Q: The target is the large ribosomal subunit protein uL1 from Candidatus Karelsulcia muelleri, possibly one domain of it: MKNKLYSIQEALVHMKKENKNKNYASIDIDLVLNIEYKTNNIPIRIQVNLPYGNGKKYKILSMVEKEKRNEIKKNNNIKIGFKKYIEKIQKGCTKFDILIATPKTMQSIVKLVKILGPKGLMPNTMLGTVNNNPQKIINEINRGKIFLKSDRYGIMHTSIGRINFTNTQILENLKSLLYILNMTKTQHLKGNLIKKIYISSTMGLSYRIKP
The starting binder, a small single-chain protein: QDLDRMFRVVVGKEEFRALIIEDDDRIYIRPRPDRADEFLRHLARLAGDPERARIPVAEIVRREGDRVELRIRVEVGDRVYELEGTVRDDVLRI

Modelled complex:
């Protein structure tokens, strides 16, 4: 039957066979959460430290006031600015994965919610992406911190590694994610939070695994 | 015809990959992240809207042998559209 539950070890064997020549292909997780989408749908937002990271180099836009620009180390994946990027975002240009703001700049960024909100790019205090110390958050991201938000249907998606990660590395990353989710308490939850887990590679098949 | 797996999804003349999730009476069509934005824009365009859709949800209208007919709800901002999809084998055609 195509609804077989795989062990993580079985799934990884299949996925690595599917991707013999694609060592950098992403290993992704899709989670179906047990939350009510039609009523008081409060999205779940979590931060998870993946012990081995997920291999992704995140493009980070730091929208900070002029006084804080020198506190941030630039590199090819980190853009710094404010006014210039407001105009670019208003025109629909959102070529970044993570937007970091300060409380001061957030006052202007909230005006962009119609563009950033649907794309899941709005900074949030609870996720730590609205912060007076942007370099600290950048360092945490480089060490394997990821930010997850459920959509309104209670589904989360994230990468937990690459094909060239060892099975142990993927397992430890997955354990860290599931631990944080299982410790998360939500309003109106009856029963277990995690209903279904799917693991897949970017171009491969999907494997349902036990929560 | 079994859902709850990876499908090739044809939207107009473009082909994408999506994880289709069956949960109770709802069908979620989850495009793979590498082309998710492109998928959602093509989906909206097929519905007649120039902007980007949200992740769609569907319901089963009918199961006939190896074919499953879906009614697909496509939201673009405050606007709601309805598209039809047919699942056969490992392909969803919208």
All structures and binding effects discussed here are calculated; none has been measured. Would p.Asp24His + p.Glu75Arg disrupt binding to the target? In the binder, Asp24 sits in a loop, only just reaching the target's Lys195, while Glu75, on the fifth strand, forms a salt bridge with the target's Arg152.

A: Yes, badly: predicted binding is far worse, and the incumbent stays the starting design. The model finds no binding arrangement it can trust, so there are no new contacts to read. A likely factor is charge, since Arg75 would bring a positive group towards the target's Arg152. The two edits can't be told apart.

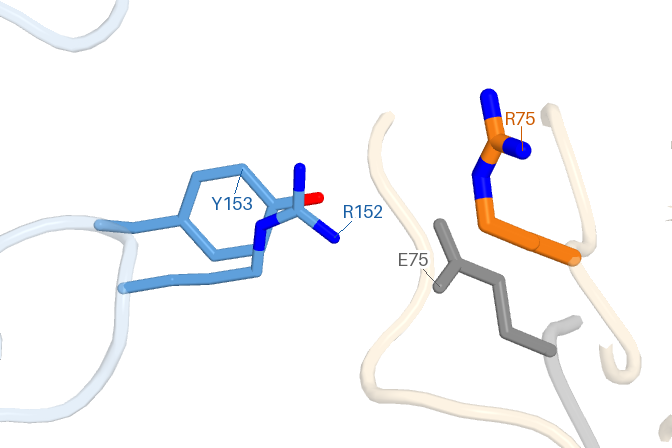
Binder edit p.Glu75Arg near target residues Arg152 and Tyr153, with the old side chain gray, the new one orange and the target blue. In every panel, a dashed line is a polar contact in that particular model; the discussion ignores those that don't recur across predictions.

Q: Does p.Arg5Ile + p.Arg26Ile + p.Arg32Tyr tend to improve or spoil binding? Arg5 has no lasting contact. Arg26, on the third strand, hydrogen-bonds to the target's Tyr37 and lies against it, and Arg32, in a loop, has a salt bridge with the target's Asp30.

A: It tends to spoil it, by a wide margin in the predictions, so the incumbent is unchanged. Again the model settles on no reliable pose. Neither Ile26 nor Tyr32 carries the positive charge of the arginine it replaces, which may matter most opposite Asp30, but the edits came together and the share of each is unknown.

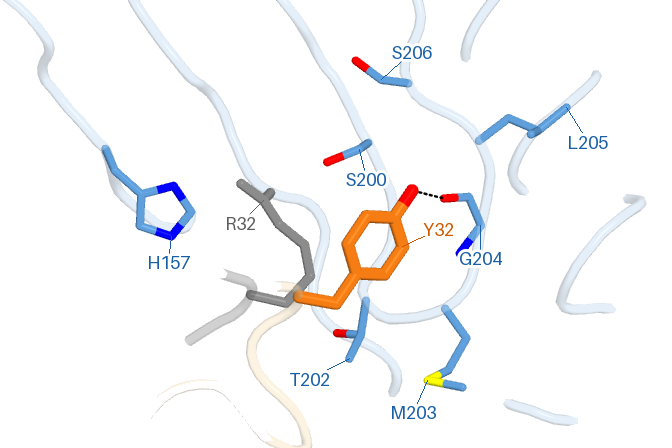
Binder edit p.Arg32Tyr beside target residues His157, Ser200 and Thr202 to Ser206.

Q: Is p.Tyr28Leu + p.Arg41Glu + p.Ile55Val expected to keep, gain or lose binding? Tyr28, on the third strand, rests on the target's Tyr153 and Ile155. Arg41, on the helix, touches nothing steadily, and loop residue Ile55 lightly meets Tyr153.

A: Likely to keep it: predicted binding is about the same, and the incumbent stays. Leu28 still covers Tyr153 and Ile155, Val55 keeps its light touch, and Glu41 remains out of contact. Swapping one greasy side chain for another probably preserves the fit. Nearby, the binder's Arg26 picks up contacts with Tyr153, and Asp24 a salt bridge with Lys195, with no visible net benefit.

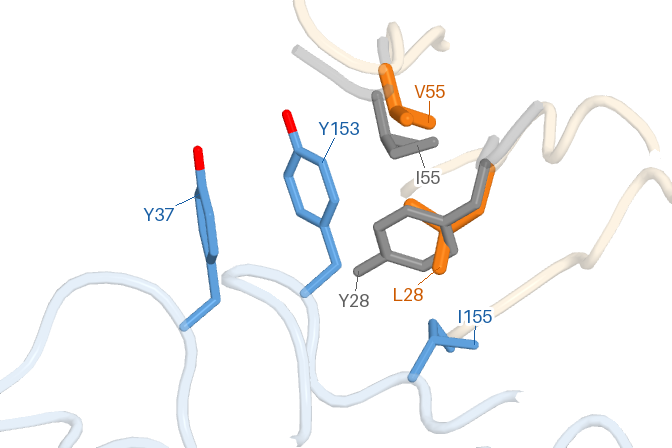
Binder edits p.Tyr28Leu and p.Ile55Val around target residues Tyr37, Tyr153 and Ile155.

Q: In terms of binding, is p.Ile55Leu + p.Val57Ala an improvement or a regression? Ile55 grazes the target's Tyr153, and Val57, on the fourth strand, sits against the same tyrosine.

A: An improvement, according to the model, so both edits are carried forward in a new incumbent. Leu55 now reaches the target's Asp151 as well as Tyr153, and Ala57 still meets Tyr153. The binder's Met6 loses its contact with Ser206. Perhaps the smaller Ala57 eases the packing around Tyr153, but the contacts don't show which edit helps.

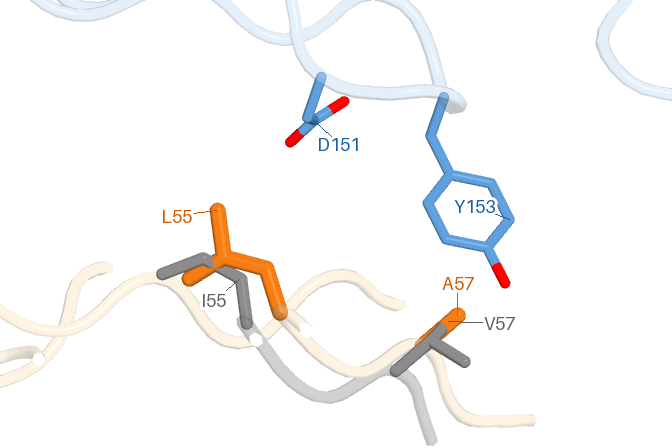
Binder edits p.Val57Ala and p.Ile55Leu next to target residues Asp151 and Tyr153.

Q: Is p.Phe7Gln + p.Tyr28Lys + p.Arg30Ser an upgrade over the incumbent? Phe7, on the first strand, has no steady contact. Tyr28 covers the target's Tyr153 and Ile155, and Arg30, on the same strand, pairs with Asp151 and lies on Ile155.

A: Yes, a predicted upgrade, and all three edits join the incumbent. The binder shifts on the target. Ser30 gives up the salt bridge but hydrogen-bonds to Asp151 and His157 while still touching Ile155. Lys28 keeps Tyr153 and lets go of Ile155, and Gln7 stays free of contact. A short polar side chain plausibly suits the polar pair at position 30, though the gain belongs to the set.

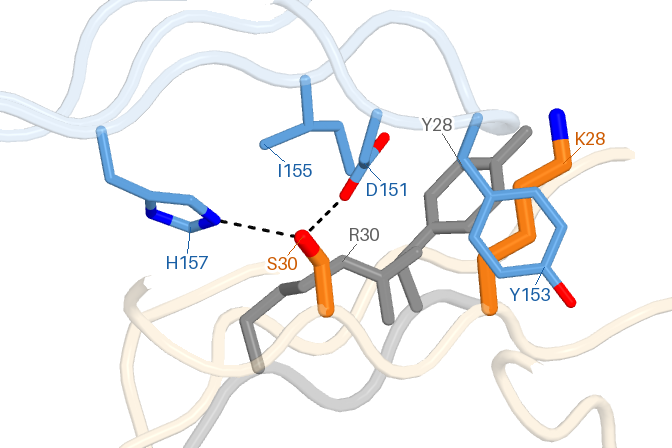
Binder edits p.Arg30Ser and p.Tyr28Lys facing target residues Asp151, Tyr153, Ile155 and His157.

Q: Would p.Arg32Ile + p.Ala57Ser disrupt binding? Arg32 now has salt bridges with the target's Asp28 and Asp30, a hydrogen bond to Ser200 and contact with His157. Ala57 just meets Tyr153.

A: No, binding looks undisturbed in the predictions, and the incumbent stands. Ile32 keeps only His157, and Ser57 touches Tyr153 as lightly as before. The binder's Arg17 meanwhile gains hydrogen bonds to Ser200 and to the backbone of Ser201, and contact with Thr202. That may offset the lost charge pairing.

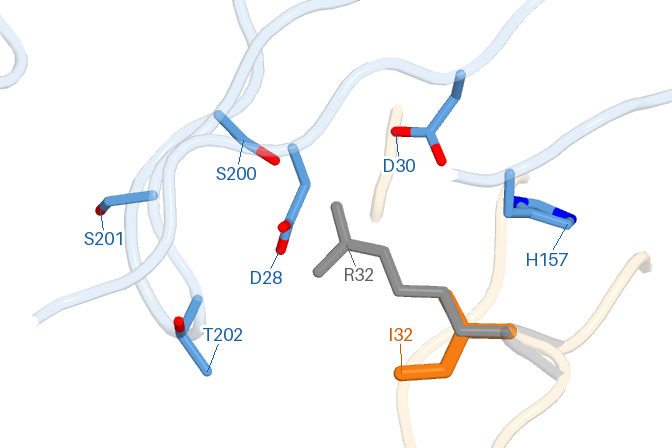
Binder edit p.Arg32Ile among target residues Asp28, Asp30, His157 and Ser200 to Thr202.

Q: Does p.His42Glu + p.Arg54Asp tend to improve or spoil binding? His42, on the helix, has no steady contact, and Arg54, in a loop, lies near the target's Arg152, like charge beside like.

A: It seems to do neither; predicted binding is about level, and the incumbent is kept. Asp54 makes only a slight contact with Arg152, and Glu42 makes none. Removing the like charge looks sensible on paper, but with no firm salt bridge formed, little may be gained.

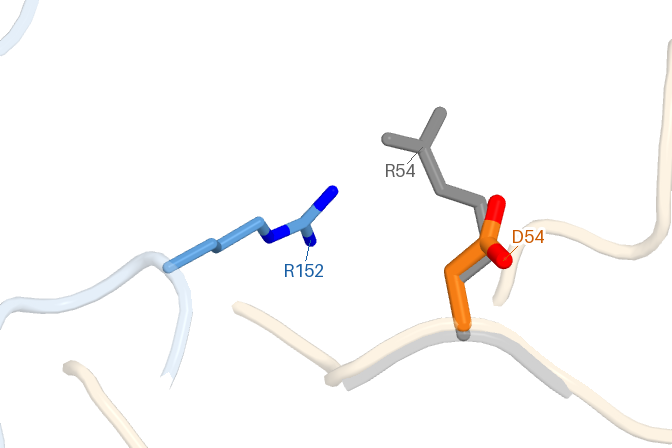
Binder edit p.Arg54Asp close to target residue Arg152.

Q: Is p.Lys28Leu + p.Leu55Asp expected to keep, gain or lose binding? Lys28 lies on the target's Tyr153. Leu55 touches Asp151, Arg152 and Tyr153, and its backbone hydrogen-bonds to Tyr153.

A: Likely to lose binding: the prediction is worse, though not drastically, so the incumbent holds. Leu28 keeps Tyr153. Asp55 gains a salt bridge with Arg152 and keeps the backbone bond, but drops its side-chain contact with Asp151 and Tyr153. Elsewhere, the binder's Arg52 loses its hydrogen bond to the backbone of Pro118, and Asp4 and Pro31 lose backbone bonds. The new salt bridge probably doesn't repay those losses.

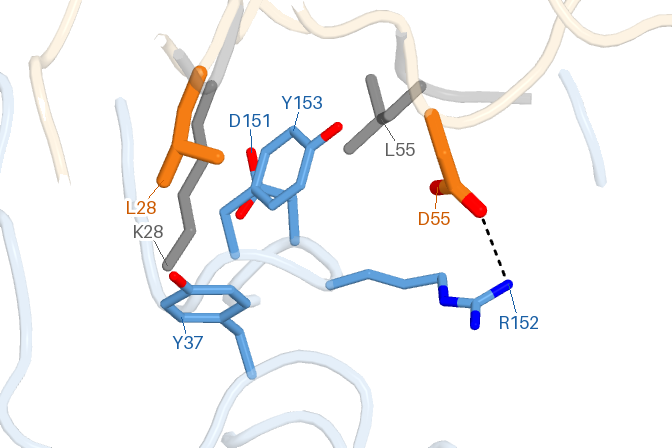
Binder edits p.Leu55Asp and p.Lys28Leu near target residues Tyr37, Asp151, Arg152 and Tyr153.

Q: In terms of binding, is p.Asp4Val + p.Leu19Met + p.Arg32Asp an improvement or a regression? Asp4, near the start of the chain, has a salt bridge with the target's Lys196 and a backbone bond to Tyr198. Leu19, on the second strand, covers Ile155 and Tyr198. Arg32 pairs with Asp28 and Asp30, bonds to Ser200 and touches His157.

A: A regression, and a large one by prediction; the incumbent is unchanged. Val4 and Asp32 hold nothing steadily, while Met19 still packs, now against Asp30, His157 and Tyr198. Arg17 turns to Asp28 and Asp30 but evidently can't make up the difference. The likeliest reason is charge: Val4 can't pair with Lys196, and Asp32 would face two target acids.

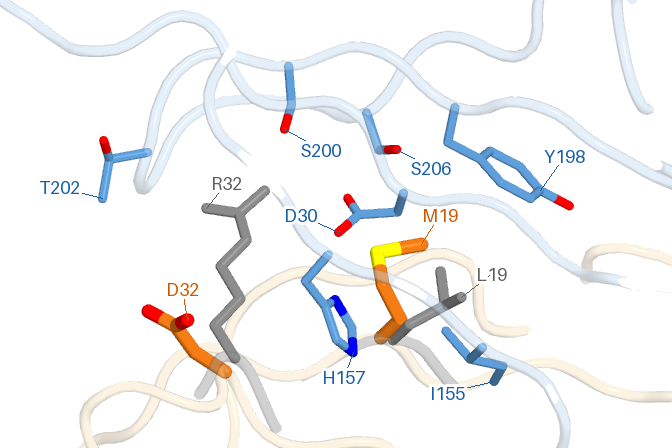
Binder edits p.Leu19Met and p.Arg32Asp by target residues Asp30, Ile155, His157, Tyr198, Ser200, Thr202 and Ser206.

Q: Is p.Pro31Met + p.Arg54Lys an upgrade over the incumbent? Pro31, on the third strand, hydrogen-bonds through its backbone to the target's His157, and Arg54 sits near Arg152 with the same charge.

A: No, a predicted downgrade, so the incumbent remains. Met31 keeps the backbone bond, and Lys54 just brushes Arg152, still positive against positive. The binder's Asp4 and Met6 lose their backbone bonds to Tyr198 and Ser206. Those losses fit the result, but the contacts don't explain how these edits cause them.

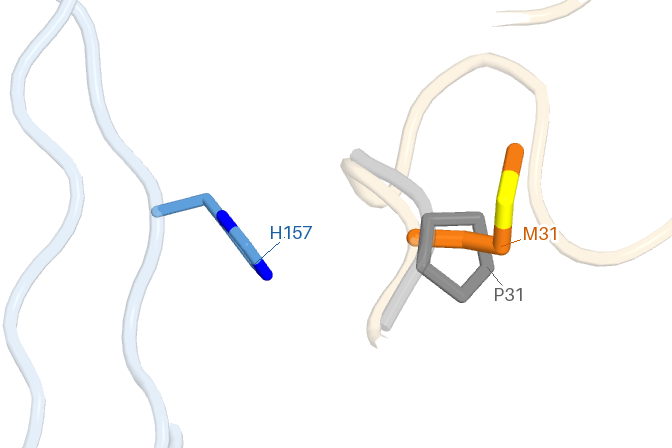
Binder edit p.Pro31Met at target residue His157.

Q: Would p.Met6Ala + p.Glu15Val disrupt binding? Met6, on the first strand, lies against the target's Asp30 and Ser206 and has a backbone bond to Ser206. Glu15, on the second strand, slightly touches Met203.

A: No, it is predicted to enhance binding, and both edits enter the incumbent. Ala6 keeps the backbone bond without the side-chain contacts, and Val15 still only skims Met203. Around them, Arg8 settles on Met203, Arg17 bonds to Ser200 and Leu19 reaches Asp30. A smaller residue at 6 may free room beside polar Asp30 and Ser206, but Val15 could share the credit.

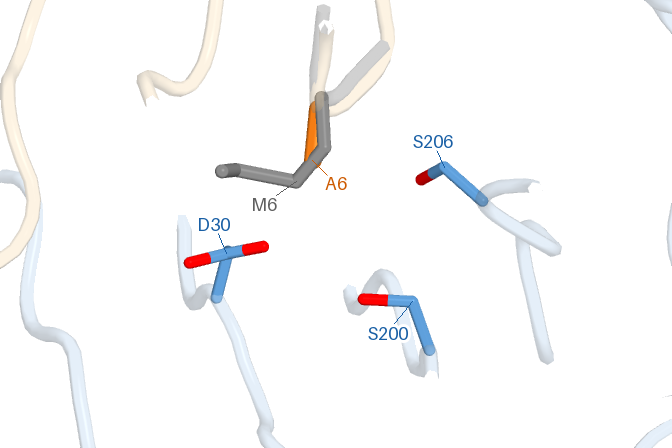
Binder edit p.Met6Ala alongside target residues Asp30, Ser200 and Ser206.

Q: Does p.Arg17Leu + p.Arg32Tyr + p.Pro56His tend to improve or spoil binding? Arg17, on the second strand, hydrogen-bonds to the target's Ser200 and to the backbone of Thr202 and Gly204, and lies on Met203. Arg32 pairs with Asp28 and Asp30, bonds to Ser200 and Thr202, and touches His157. Pro56, in a loop, has a backbone bond to Tyr153.

A: It tends to spoil it, severely in the predictions, and the incumbent stays. No dependable pose emerges. Leu17 has no polar group to replace Arg17's hydrogen bonds, and Tyr32 has no positive charge for the two acids. Either could contribute, and His56 can't be ruled out.

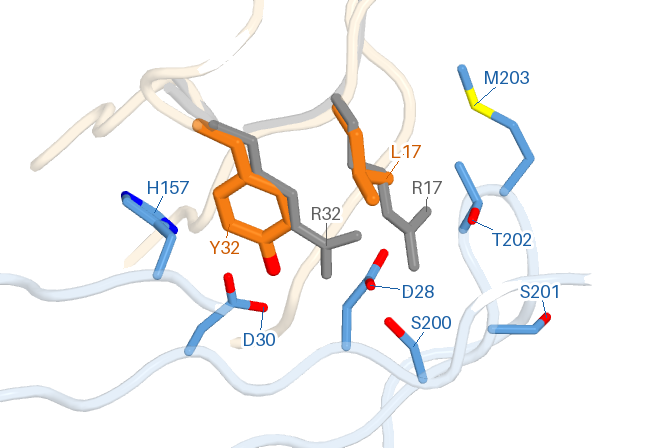
Binder edits p.Arg32Tyr and p.Arg17Leu, laid onto the earlier design's pose, with target residues Asp28, Asp30, His157 and Ser200 to Met203.

Q: Is p.Ala6Met + p.Ser30Arg, which restores the starting residues at both positions, expected to keep, gain or lose binding? Ala6 has its backbone bond to the target's Ser206, and Ser30 bonds to Asp151 and His157 and touches Ile155.

A: Likely to lose binding, and heavily; the incumbent is kept. The model commits to no pose. The starting design carried this same pair, so the residues are not unworkable in themselves. They seem to clash with the changes made since, though the contacts don't show how.

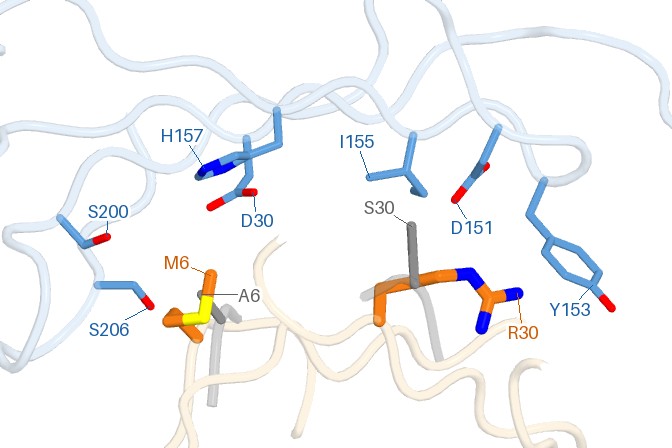
Binder edits p.Ser30Arg and p.Ala6Met against target residues Asp30, Asp151, Tyr153, Ile155, His157, Ser200 and Ser206.

Q: In terms of binding, is p.Ala6Met + p.Lys28Tyr an improvement or a regression? Ala6 offers its backbone bond to the target's Ser206, and Lys28 covers Tyr153.

A: A regression in the predictions, though a milder one, and the incumbent stands. Met6 again touches Asp30 and Ser206 and keeps the backbone bond, while Tyr28 meets both Tyr37 and Tyr153. In exchange, Arg5 leaves Tyr198, Arg17 loses Ser200 and Leu19 loses Asp30. Bulky Met6 may crowd its neighbors, but Tyr28 came with it.

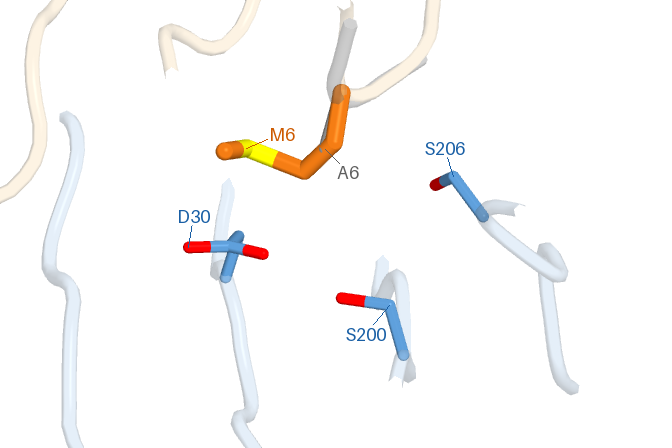
Binder edit p.Ala6Met by target residues Asp30, Ser200 and Ser206.

Q: Is p.Arg5Lys + p.Arg17Lys an upgrade over the incumbent? Arg5, on the first strand, lies on the target's Tyr198 despite having Lys2 nearby. Arg17 bonds to Ser200 and to the backbone of Thr202 and Gly204, and rests on Met203.

A: No, a sideways move by prediction, so the incumbent is retained. Lys5 keeps Tyr198 and adds Ser206. Lys17 bonds to the backbone of Ser201, Thr202 and Gly204, giving up Ser200 and Met203. Lysine is also long and positive, which probably explains why so much of the bonding survives.

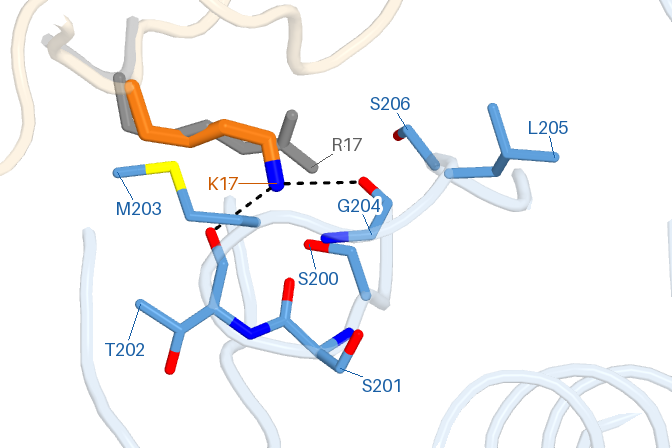
Binder edit p.Arg17Lys within the target stretch Ser200 to Ser206.

Q: Would p.Val15Glu + p.Ser30Arg + p.Glu59Arg disrupt binding? Val15 skims the target's Met203, Ser30 bonds to Asp151 and His157 and touches Ile155, and Glu59, on the fourth strand, has no steady contact.

A: Yes, binding is predicted to be far worse, and the incumbent doesn't change. Once more there is no trustworthy pose. Arg30 replaces a short side chain that had a well-matched polar site, a plausible weakness here, but the other two edits may matter as well.

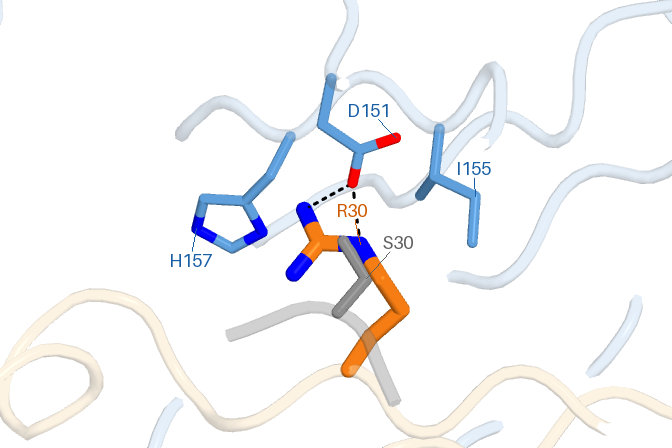
Binder edit p.Ser30Arg at target residues Asp151, Ile155 and His157.

Q: Does p.Arg5Ala + p.Pro56Val tend to improve or spoil binding? Arg5 lies on the target's Tyr198 with Lys2 close by, and Pro56 has its backbone bond to Tyr153.

A: It tends to spoil it; the prediction is worse, and the incumbent stays. Ala5 still touches Tyr198 and Val56 keeps its backbone bond, but the binder shifts. Asp4 trades its salt bridge with Lys196 for contact with Lys2, Ala6 loses its backbone bond and Arg17 leaves Met203. Short Ala5 covers less of Tyr198 than arginine can, which may loosen this edge, though Val56 is not cleared.

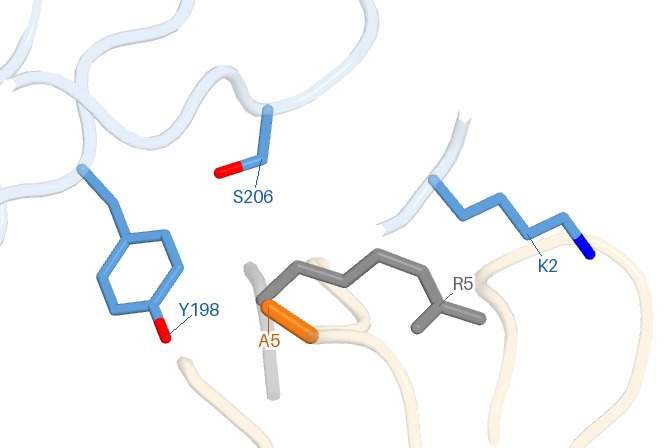
Binder edit p.Arg5Ala near target residues Lys2, Tyr198 and Ser206.

Q: Which design is best overall, and what does it carry?

A: The incumbent from p.Met6Ala + p.Glu15Val, predicted to bind far better than the start. It also holds p.Phe7Gln, p.Tyr28Lys, p.Arg30Ser, p.Ile55Leu and p.Val57Ala. Its sequence: QDLDRAQRVVVGKEVFRALIIEDDDRIKISPRPDRADEFLRHLARLAGDPERARLPAAEIVRREGDRVELRIRVEVGDRVYELEGTVRDDVLRI

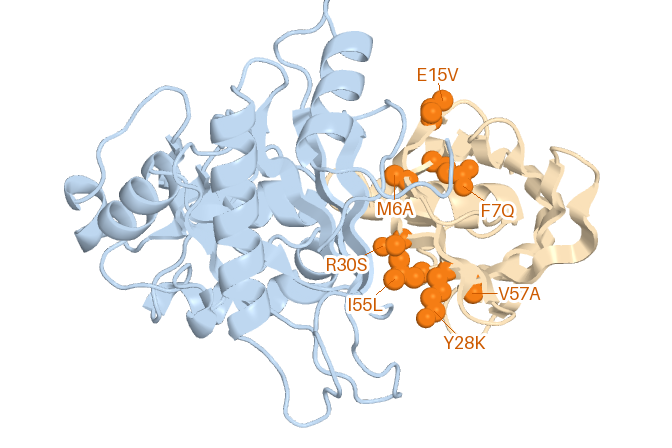
The whole final complex, target pale blue and binder pale orange, with side chains that differ from the start shown as orange spheres.

Q: What does this target want from a binder?

A: The predictions favor matching each patch of the target with its own chemistry.

At the target's 200 to 204 loop, position 17 wants a long, positive side chain that can hydrogen-bond: lysine holds level with arginine, while leucine appears only in a failed set. Arg32 answers Asp28 and Asp30, yet isoleucine does about as well, so the charge is useful rather than essential. Aspartate and tyrosine there appear only in much weaker sets.

Near Asp151 and His157, serine at 30 looks favorable, and arginine fails in both sets that bring it back. At 6, a small residue seems preferable now, since both sets restoring methionine do worse. At 5, arginine or lysine looks safer than alanine.

Greasy side chains suit the middle: Leu19 and Ile21 cover Val32, Ile155 and Tyr198, and Leu55 covers Tyr153. Position 28 is less settled, since lysine, leucine and tyrosine all reach Tyr153. At the edges, Asp4 pairs with Lys196 and Asp37 with Lys119, though position 37 was never varied.

What to avoid is an acid facing Asp28 and Asp30, or added positive charge near Arg152, as at position 75. Most edits came in groups, so these are leanings, not proofs.